# Side chains at a minibinder interface with an AMP-binding enzyme domain

A tryptophan, with its broad aromatic ring, stands out on a helix near the end of the target, a bacterial AMP-binding enzyme C-terminal domain-containing protein. The site around it includes charged helical residues and the strands and loops at the start of the chain.

Target sequence: MIISGSENIYPKEVEEVLYRHPAVQDAAVFGIPDEKWGESVCAAIVLKPGASASETDIVEFCRANLAGYKKPRMVKFMDAMPRTSIGKIAKAELREPYWRGSGRKI

Starting minibinder, 89 residues: MSLREARRLLRYIRRIVREIERNGFRPRYKRRAKRVKRRMIRIVPDRPRYRNEYLDFADDFNPNDPDDYYNLFRLEYRIVRQIIRELLQ

Modelled complex:
């Protein structure tokens, strides 16, 4: 559950939409700290081999398939997803650069 | 967040947990879950173990499952209690 301003956003709902995108191999959705909104939506994306998509393409795909406030405010393209020893996407590693030290800012 | 603010948050969460245990889940707890999370994201950022445990649970959260609300409040209570204990050392 991501809370951006007054809105509740559920990463699984956004991820399900992103997995339907023809260029997307993997997607992970998570909250990042936002001084104005509390949190904002970040999507980490791994593209299929040979595929291309811009941040705008990903955001517009979400806008077409979700309410507008649920779209990512940031898209990060990755070569591979970090994974735990059991193969689950390690969202802790994806979040770390954004959350470290943020308690002093927000 | 001051120790006094953290203790106030702990009492607020404890009351919610006890109300759910006594009377069951009610829709008003959805709004209270949002209020509690807004405070949690100010407490946990500099405590990576608590932050990641909390945010991993929150990301897997099913808003249509009353048990997820109850378990989220219990997790939040445990985290805030532990943070208070660390602050008192």
């Amino acid at each position: 559950m991501i809370i951006s301003g007054s809105e509740n956003i559920y990463p699984k709902e956004v991820e399900e939409v992103l997995y339907r995108h023809p260029a997307v191999q993997d997607a992970a959705v998570f909250g990042i700290p936002d001084e104005k909104w509390g949190e904002s939506v970040c999507a980490a994306i791994v593209l299929k081999p040979g595929a291309s998509a811009s941040e705008t393409d990903i955001v517009e795909f979400c806008r077409a398939n979700l309410a507008g406030y649920k779209k990512p405010r940031m898209v990060k393209f990755m070569d591979a997803m970090p994974r735990t020893s059991i193969g689950k996407i390690a969202k802790a590693e994806l979040r770390e650069p954004y959350w470290r030290g943020s308690g002093r800012k927000i | 967040m001051s120790l006094r603010e953290a203790r106030r948050l702990l009492r607020y969460i404890r009351r919610i947990v006890r109300e759910i245990e006594r009377n069951g889940f009610r829709p008003r707890y959805k709004r209270r879950a949002k209020r509690v999370k807004r405070r949690m994201i100010r407490i946990v950022p500099d405590r990576p173990r608590y932050r990641n445990e909390y945010l991993d649970f929150a990301d897997d959260f099913n808003p249509n499952d009353p048990d997820d609300y109850y378990n989220l409040f219990r997790l939040e209570y445990r985290i805030v209690r532990q943070i208070i204990r660390e602050l008192l050392q």

All structures and effects on binding here are judged from computer predictions, and none is measured. Each trial changes the incumbent, the best binder so far.

## Trial 1

Binder loop residue Asp46 hydrogen-bonds to the backbone of target Gly101, while binder Pro63, in another loop, rests on target Tyr10. What does p.Asp46Tyr + p.Pro63Leu do?

Result: The pair is predicted to be severely damaging. Tyr46 lies against target Trp99 and Ser102, and Leu63 still meets target Tyr10, but binder Arg51 loses its salt bridge to target Glu96. That loss may matter, though neither change can be blamed alone.

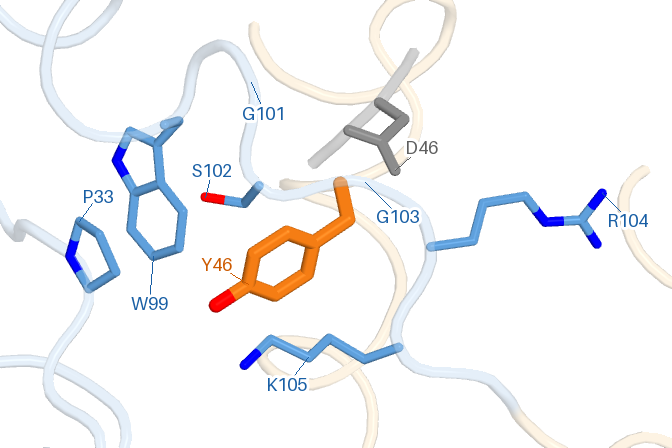
The p.Asp46Tyr change, with the old side chain gray, the new one orange, and target residues including Trp99, Gly101 and Ser102 blue. Throughout, dashed lines are the polar contacts of just the one model drawn; the text counts only contacts that most of the models share.

## Trial 2

Asp59, on binder helix 3, touches target Pro11 and forms salt bridges with target Lys91 and Arg95. How does p.Asp59Gly fare?

Result: It is predicted to be highly damaging, and the binder can no longer be placed reliably. Glycine removes the charge facing a basic patch and probably loosens the helix too.

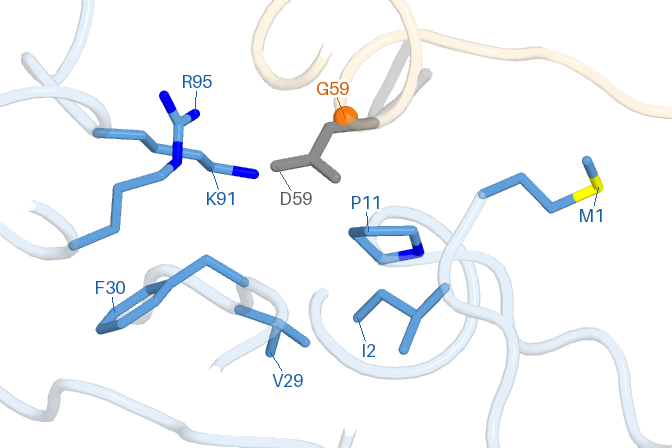
The p.Asp59Gly change near target Pro11, Lys91 and Arg95.

## Trial 3

Lys37, on binder helix 2, hydrogen-bonds to the target's Met1 backbone, lies along its Ile3 and pairs with its Glu39. What follows from p.Lys37Phe?

Result: The change is predicted to be damaging. Phe37 contacts target Met1 and Ile3 but makes neither the hydrogen bond nor the salt bridge, suggesting that nonpolar contact cannot replace them.

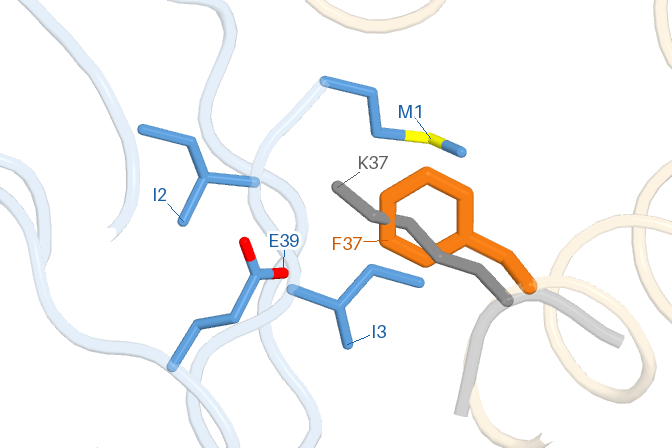
The p.Lys37Phe change beside target Met1, Ile3 and Glu39.

## Trial 4

Asn52, on binder helix 3, sits against target Ala92. What is the effect of p.Asn52Ser?

Result: A strongly damaging effect is predicted. Ser52 only grazes target Ala92 and Arg95. Serine may be too short to fill the space, although that hardly explains so large an effect.

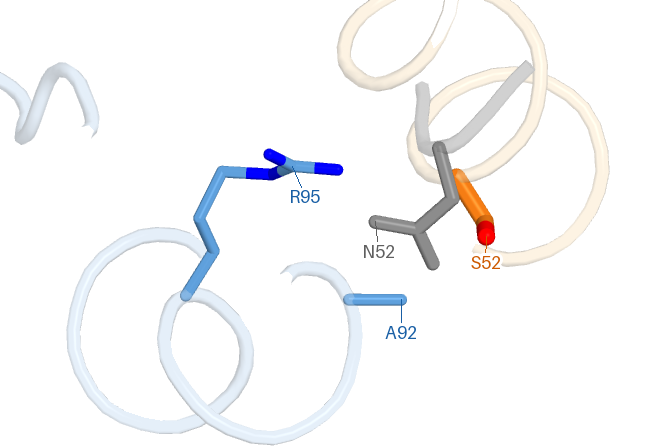
The p.Asn52Ser change with target Ala92 and Arg95.

## Trial 5

Ala6, on binder helix 1, makes no lasting target contact. Lys34, on helix 2, touches target Ile3 and hydrogen-bonds to the target's Ser6 backbone. How does p.Ala6Ile + p.Lys34Arg compare?

Result: Predicted to be advantageous, the pair enters the incumbent. Ile6 still has no steady partner. Arg34 keeps the lysine's contacts, spreads over target Ser6, Glu7 and Asn8, and hydrogen-bonds to that asparagine. Binder Tyr69 also gains a hydrogen bond to target Tyr10. Arginine's broad, donor-rich tip plausibly suits this polar stretch, but the trial does not separate the changes.

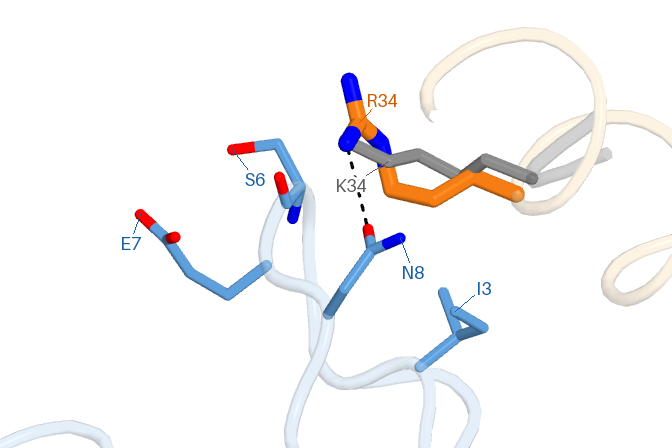
The p.Lys34Arg change with target Ile3, Ser6, Glu7 and Asn8.

## Trial 6

Arg42, on binder helix 2, contacts target Ile106. Arg51, on helix 3, pairs with target Glu96 and leans on target Trp99. What happens with p.Arg42Leu + p.Arg51Glu?

Result: Together they are predicted to be severely damaging, leaving no dependable model of the complex. Glu51 may repel target Glu96, though the loss of binder Arg42 could also contribute.

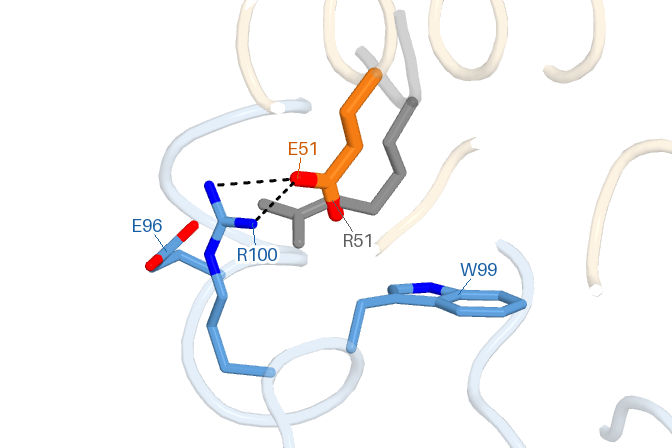
The p.Arg51Glu change near target Glu96, Trp99 and Arg100.

## Trial 7

Leu55, on binder helix 3, nestles against target Arg95 and Trp99, and its backbone hydrogen-bonds to that arginine. What does p.Leu55Phe do?

Result: Phenylalanine is predicted to be advantageous and is carried forward. Its partners and the backbone bond stay the same, so the gain may come from fit: a flat ring can sit broadly against tryptophan and arginine side chains.

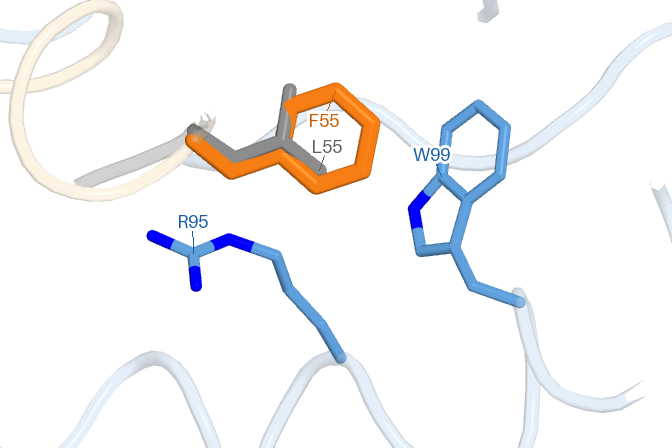
The p.Leu55Phe change beside target Arg95 and Trp99.

## Trial 8

Binder Arg34 covers target Ile3, Ser6, Glu7 and Asn8, and binder Asp46 bonds to the target's Gly101 backbone. How does p.Arg34Lys + p.Asp46Tyr fare?

Result: The combination is predicted to be highly damaging. Lys34 retains only the target Ile3 contact and Ser6 backbone bond, while Tyr46 trades its hydrogen bond for contact with target Trp99 and Arg104. This fits a preference for arginine at 34, but Tyr46 also featured in trial 1 and could account for the decline.

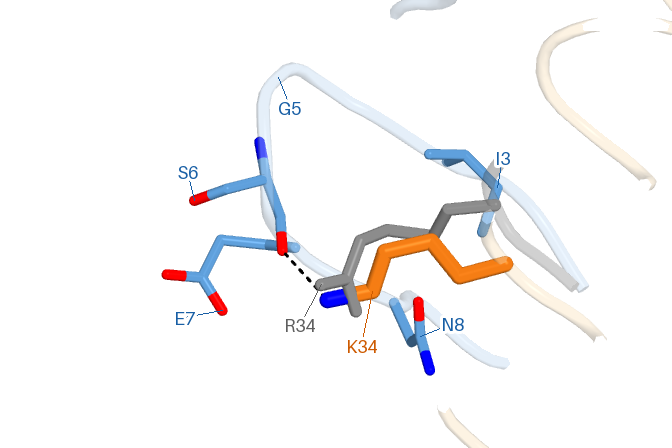
The p.Arg34Lys change with target Ile3, Ser6, Glu7 and Asn8.

## Trial 9

The binder's Asp46 loop meets the target through the hydrogen bond to the backbone of target Gly101. What is the effect of p.Asp46Arg?

Result: It is predicted to be damaging. Arg46 merely brushes target Ser102, Gly103 and Arg104, and binder Arg51 leaves target Trp99. The lost bond and a positive charge near target Arg104 are both possible causes.

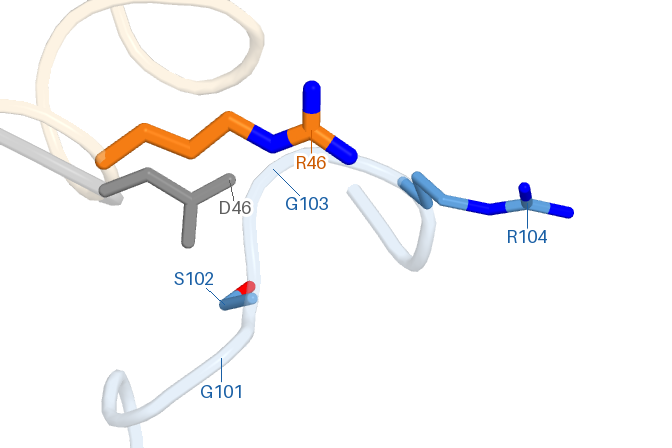
The p.Asp46Arg change near target Gly101, Ser102, Gly103 and Arg104.

## Trial 10

Binder Phe55 lies against target Arg95 and Trp99. What follows from p.Phe55Ala?

Result: Alanine is predicted to be severely damaging, and no trustworthy bound arrangement emerges. With phenylalanine ahead of leucine and alanine faring so poorly, this position appears to need hydrophobic bulk.

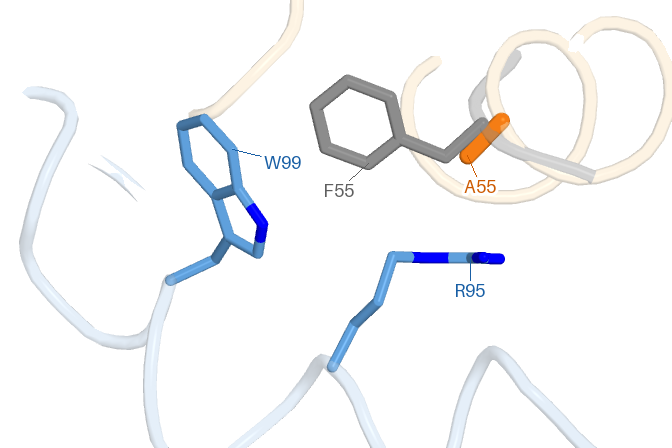
The p.Phe55Ala change beside target Arg95 and Trp99.

## Trial 11

Binder Lys37 engages the target's Met1 backbone, Ile3 and Glu39. How does p.Lys37Arg compare?

Result: Although it keeps the charge, the change is predicted to be damaging. Arg37 preserves the lysine's interactions and presses on target Met1, but binder Ala33 loses contact with that methionine, and binder Ile41 with target Gly38. The wider tip may disturb neighbouring packing.

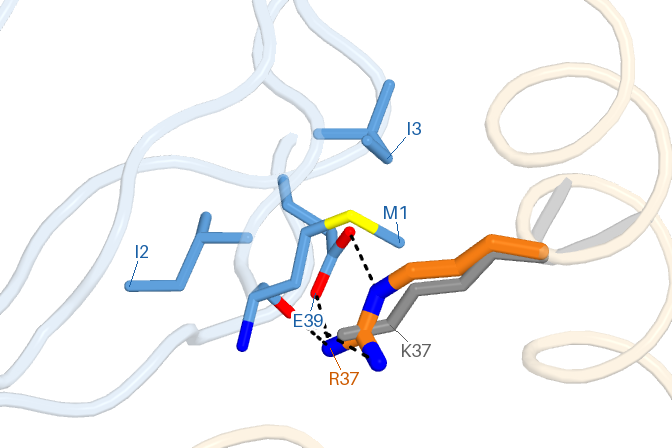
The p.Lys37Arg change with target Met1, Ile3 and Glu39.

## Trial 12

Pro45, at the end of binder helix 2, touches target Trp99 and Gly103. What happens with p.Pro45Val?

Result: The prediction is advantageous, and Val45 joins the incumbent. It contacts target Ser102, Gly103 and Ile106. Binder Tyr69 gains a hydrogen bond to target Asn8, while binder Asp46 loses its bond to target Gly101, which therefore seems dispensable here. Valine may fit the target's tail better, or relieve proline's constraint on the backbone.

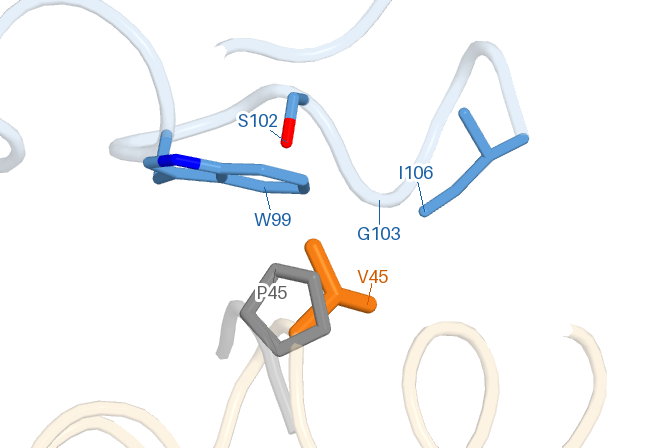
The p.Pro45Val change near target Trp99, Ser102, Gly103 and Ile106.

## Trial 13

Ala33, on binder helix 2, touches target Met1, and Ala58, on helix 3, shares a backbone-to-backbone hydrogen bond with it. What does p.Ala33Ile + p.Ala58Arg do?

Result: This pair is predicted to be strongly damaging. Ile33 scarcely reaches target Met1 and Ile3. Arg58 keeps the backbone bond and adds contacts, including a salt bridge to target Glu39, but binder Lys30 and Arg34 lose their hydrogen bonds to target Asn8. The added bulk may displace helix 2.

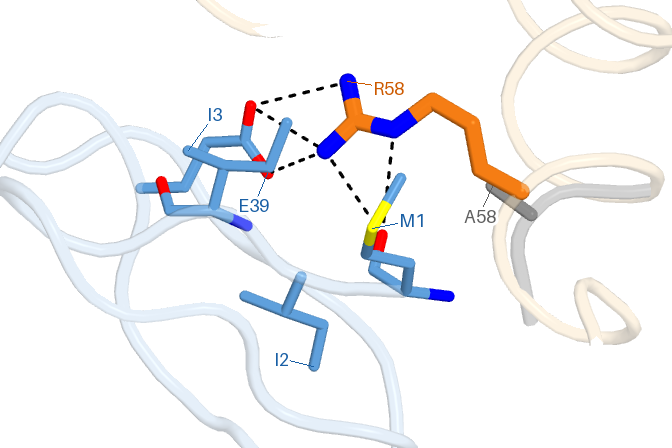
The p.Ala58Arg change beside target Met1, Ile3 and Glu39.

## Trial 14

Binder Asp46 now only skims target Gly103, and binder Ala58 has its backbone bond to target Met1. How does p.Asp46Arg + p.Ala58Arg fare?

Result: The predicted effect is highly damaging. Arg46 rests on target Gly103 and Arg58 pairs with target Glu39, yet binder Arg34 loses packing against target Ser6 and Glu7. Disruption there may outweigh the new contacts, though either change could contribute.

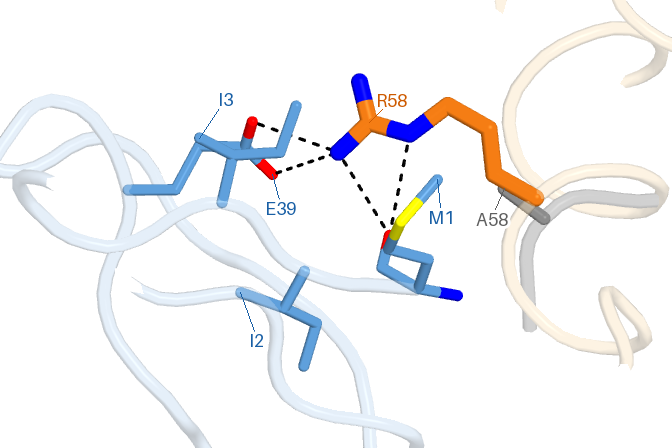
The p.Ala58Arg change with target Met1, Ile2, Ile3 and Glu39.

## Trial 15

Binder Lys37 lies along target Ile3 while bonding to the target's Met1 backbone and Glu39. What is the effect of p.Lys37Leu?

Result: Leucine is predicted to be severely damaging, and the binder's placement becomes uncertain. Like phenylalanine, it lacks a charged tip. Since arginine also falls short, the site seems to favor both lysine's charge and its slim shape.

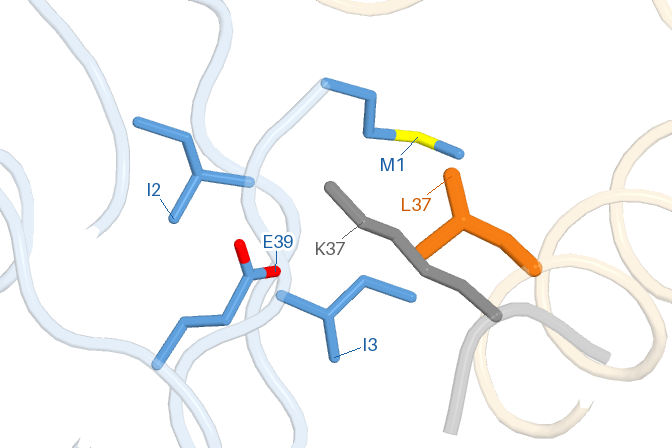
The p.Lys37Leu change near target Met1, Ile3 and Glu39.

## Trial 16

Binder Ala58 meets target Met1 backbone to backbone. What follows from p.Ala58Arg alone?

Result: By itself it is predicted to be strongly damaging. Arg58 again reaches target Met1, Ile3 and Glu39, while binder Arg34 loses target Ile3 and Glu7, and binder Lys30 its backbone bond to target Asn8. Similar losses accompany every Arg58 design, suggesting that the long side chain crowds a region helix 2 already serves.

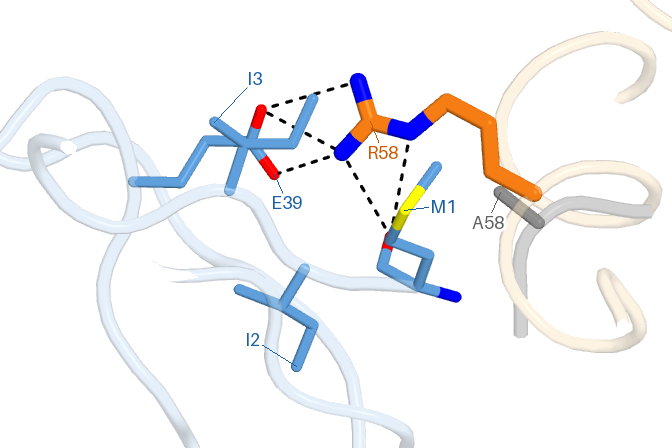
The p.Ala58Arg change among target Met1, Ile2, Ile3 and Glu39.

## Trial 17

Binder Ala33 contacts target Met1, and binder Asp46 lightly brushes target Gly103. How does p.Ala33Ile + p.Asp46Arg compare?

Result: The changes are jointly predicted to be damaging. Ile33 still meets target Met1, Arg46 finds no stable partner, and binder Tyr69 loses its hydrogen bonds to target Asn8 and Tyr10. Those losses may explain the outcome, but which change causes them is unclear.

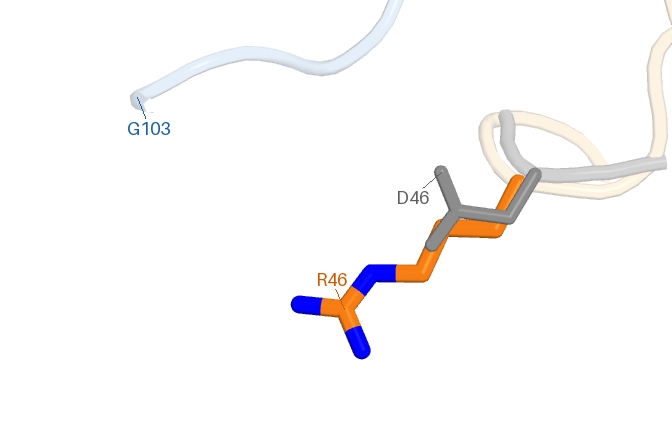
The p.Asp46Arg change near target Gly103.

## The resulting design

The best design overall is the incumbent from trial 12, carrying p.Ala6Ile + p.Lys34Arg + p.Pro45Val + p.Leu55Phe. Against the start, this set is predicted to be highly advantageous, and its interface is modelled with confidence.

Final sequence: MSLREIRRLLRYIRRIVREIERNGFRPRYKRRARRVKRRMIRIVVDRPRYRNEYFDFADDFNPNDPDDYYNLFRLEYRIVRQIIRELLQ

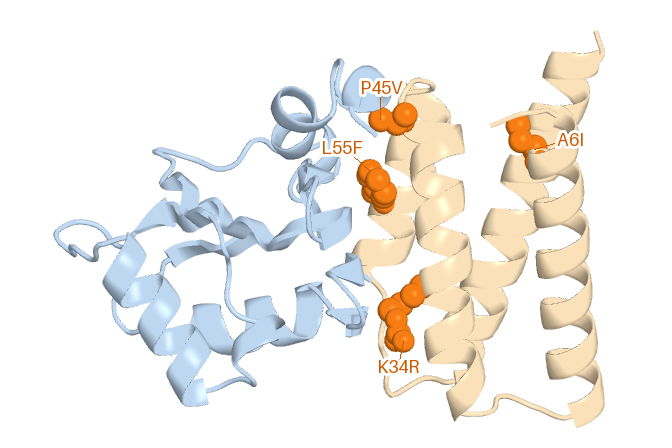
The whole final complex, with the target pale blue, the binder pale orange and the side chains that differ from the start as orange spheres.

## What this target wants

On binder helix 3, the predictions favor a large aromatic side chain at 55 against target Arg95 and Trp99, surrounded by complementary charges. Binder Asp59 faces target Lys91 and Arg95, and binder Arg51 faces target Glu96. Binder Asp56 and Asp60 add salt bridges whose worth is untested, and asparagine is preferred to serine at 52.

On helix 2, they favor lysine at 37 for target Met1 and Glu39, and valine over proline at 45 for the target's tail. Arginine at 34 probably suits target Ser6 through Asn8, although it is never tested alone.

The predictions argue against shrinking binder positions 52, 55 or 59, replacing Lys37, or putting arginine at 46 or 58. Tyrosine at 46, isoleucine at 33 and glutamate at 51 are suspect, but only from paired changes. Overall, they favor preserving the contacts around target Asn8 over adding a salt bridge that disturbs them.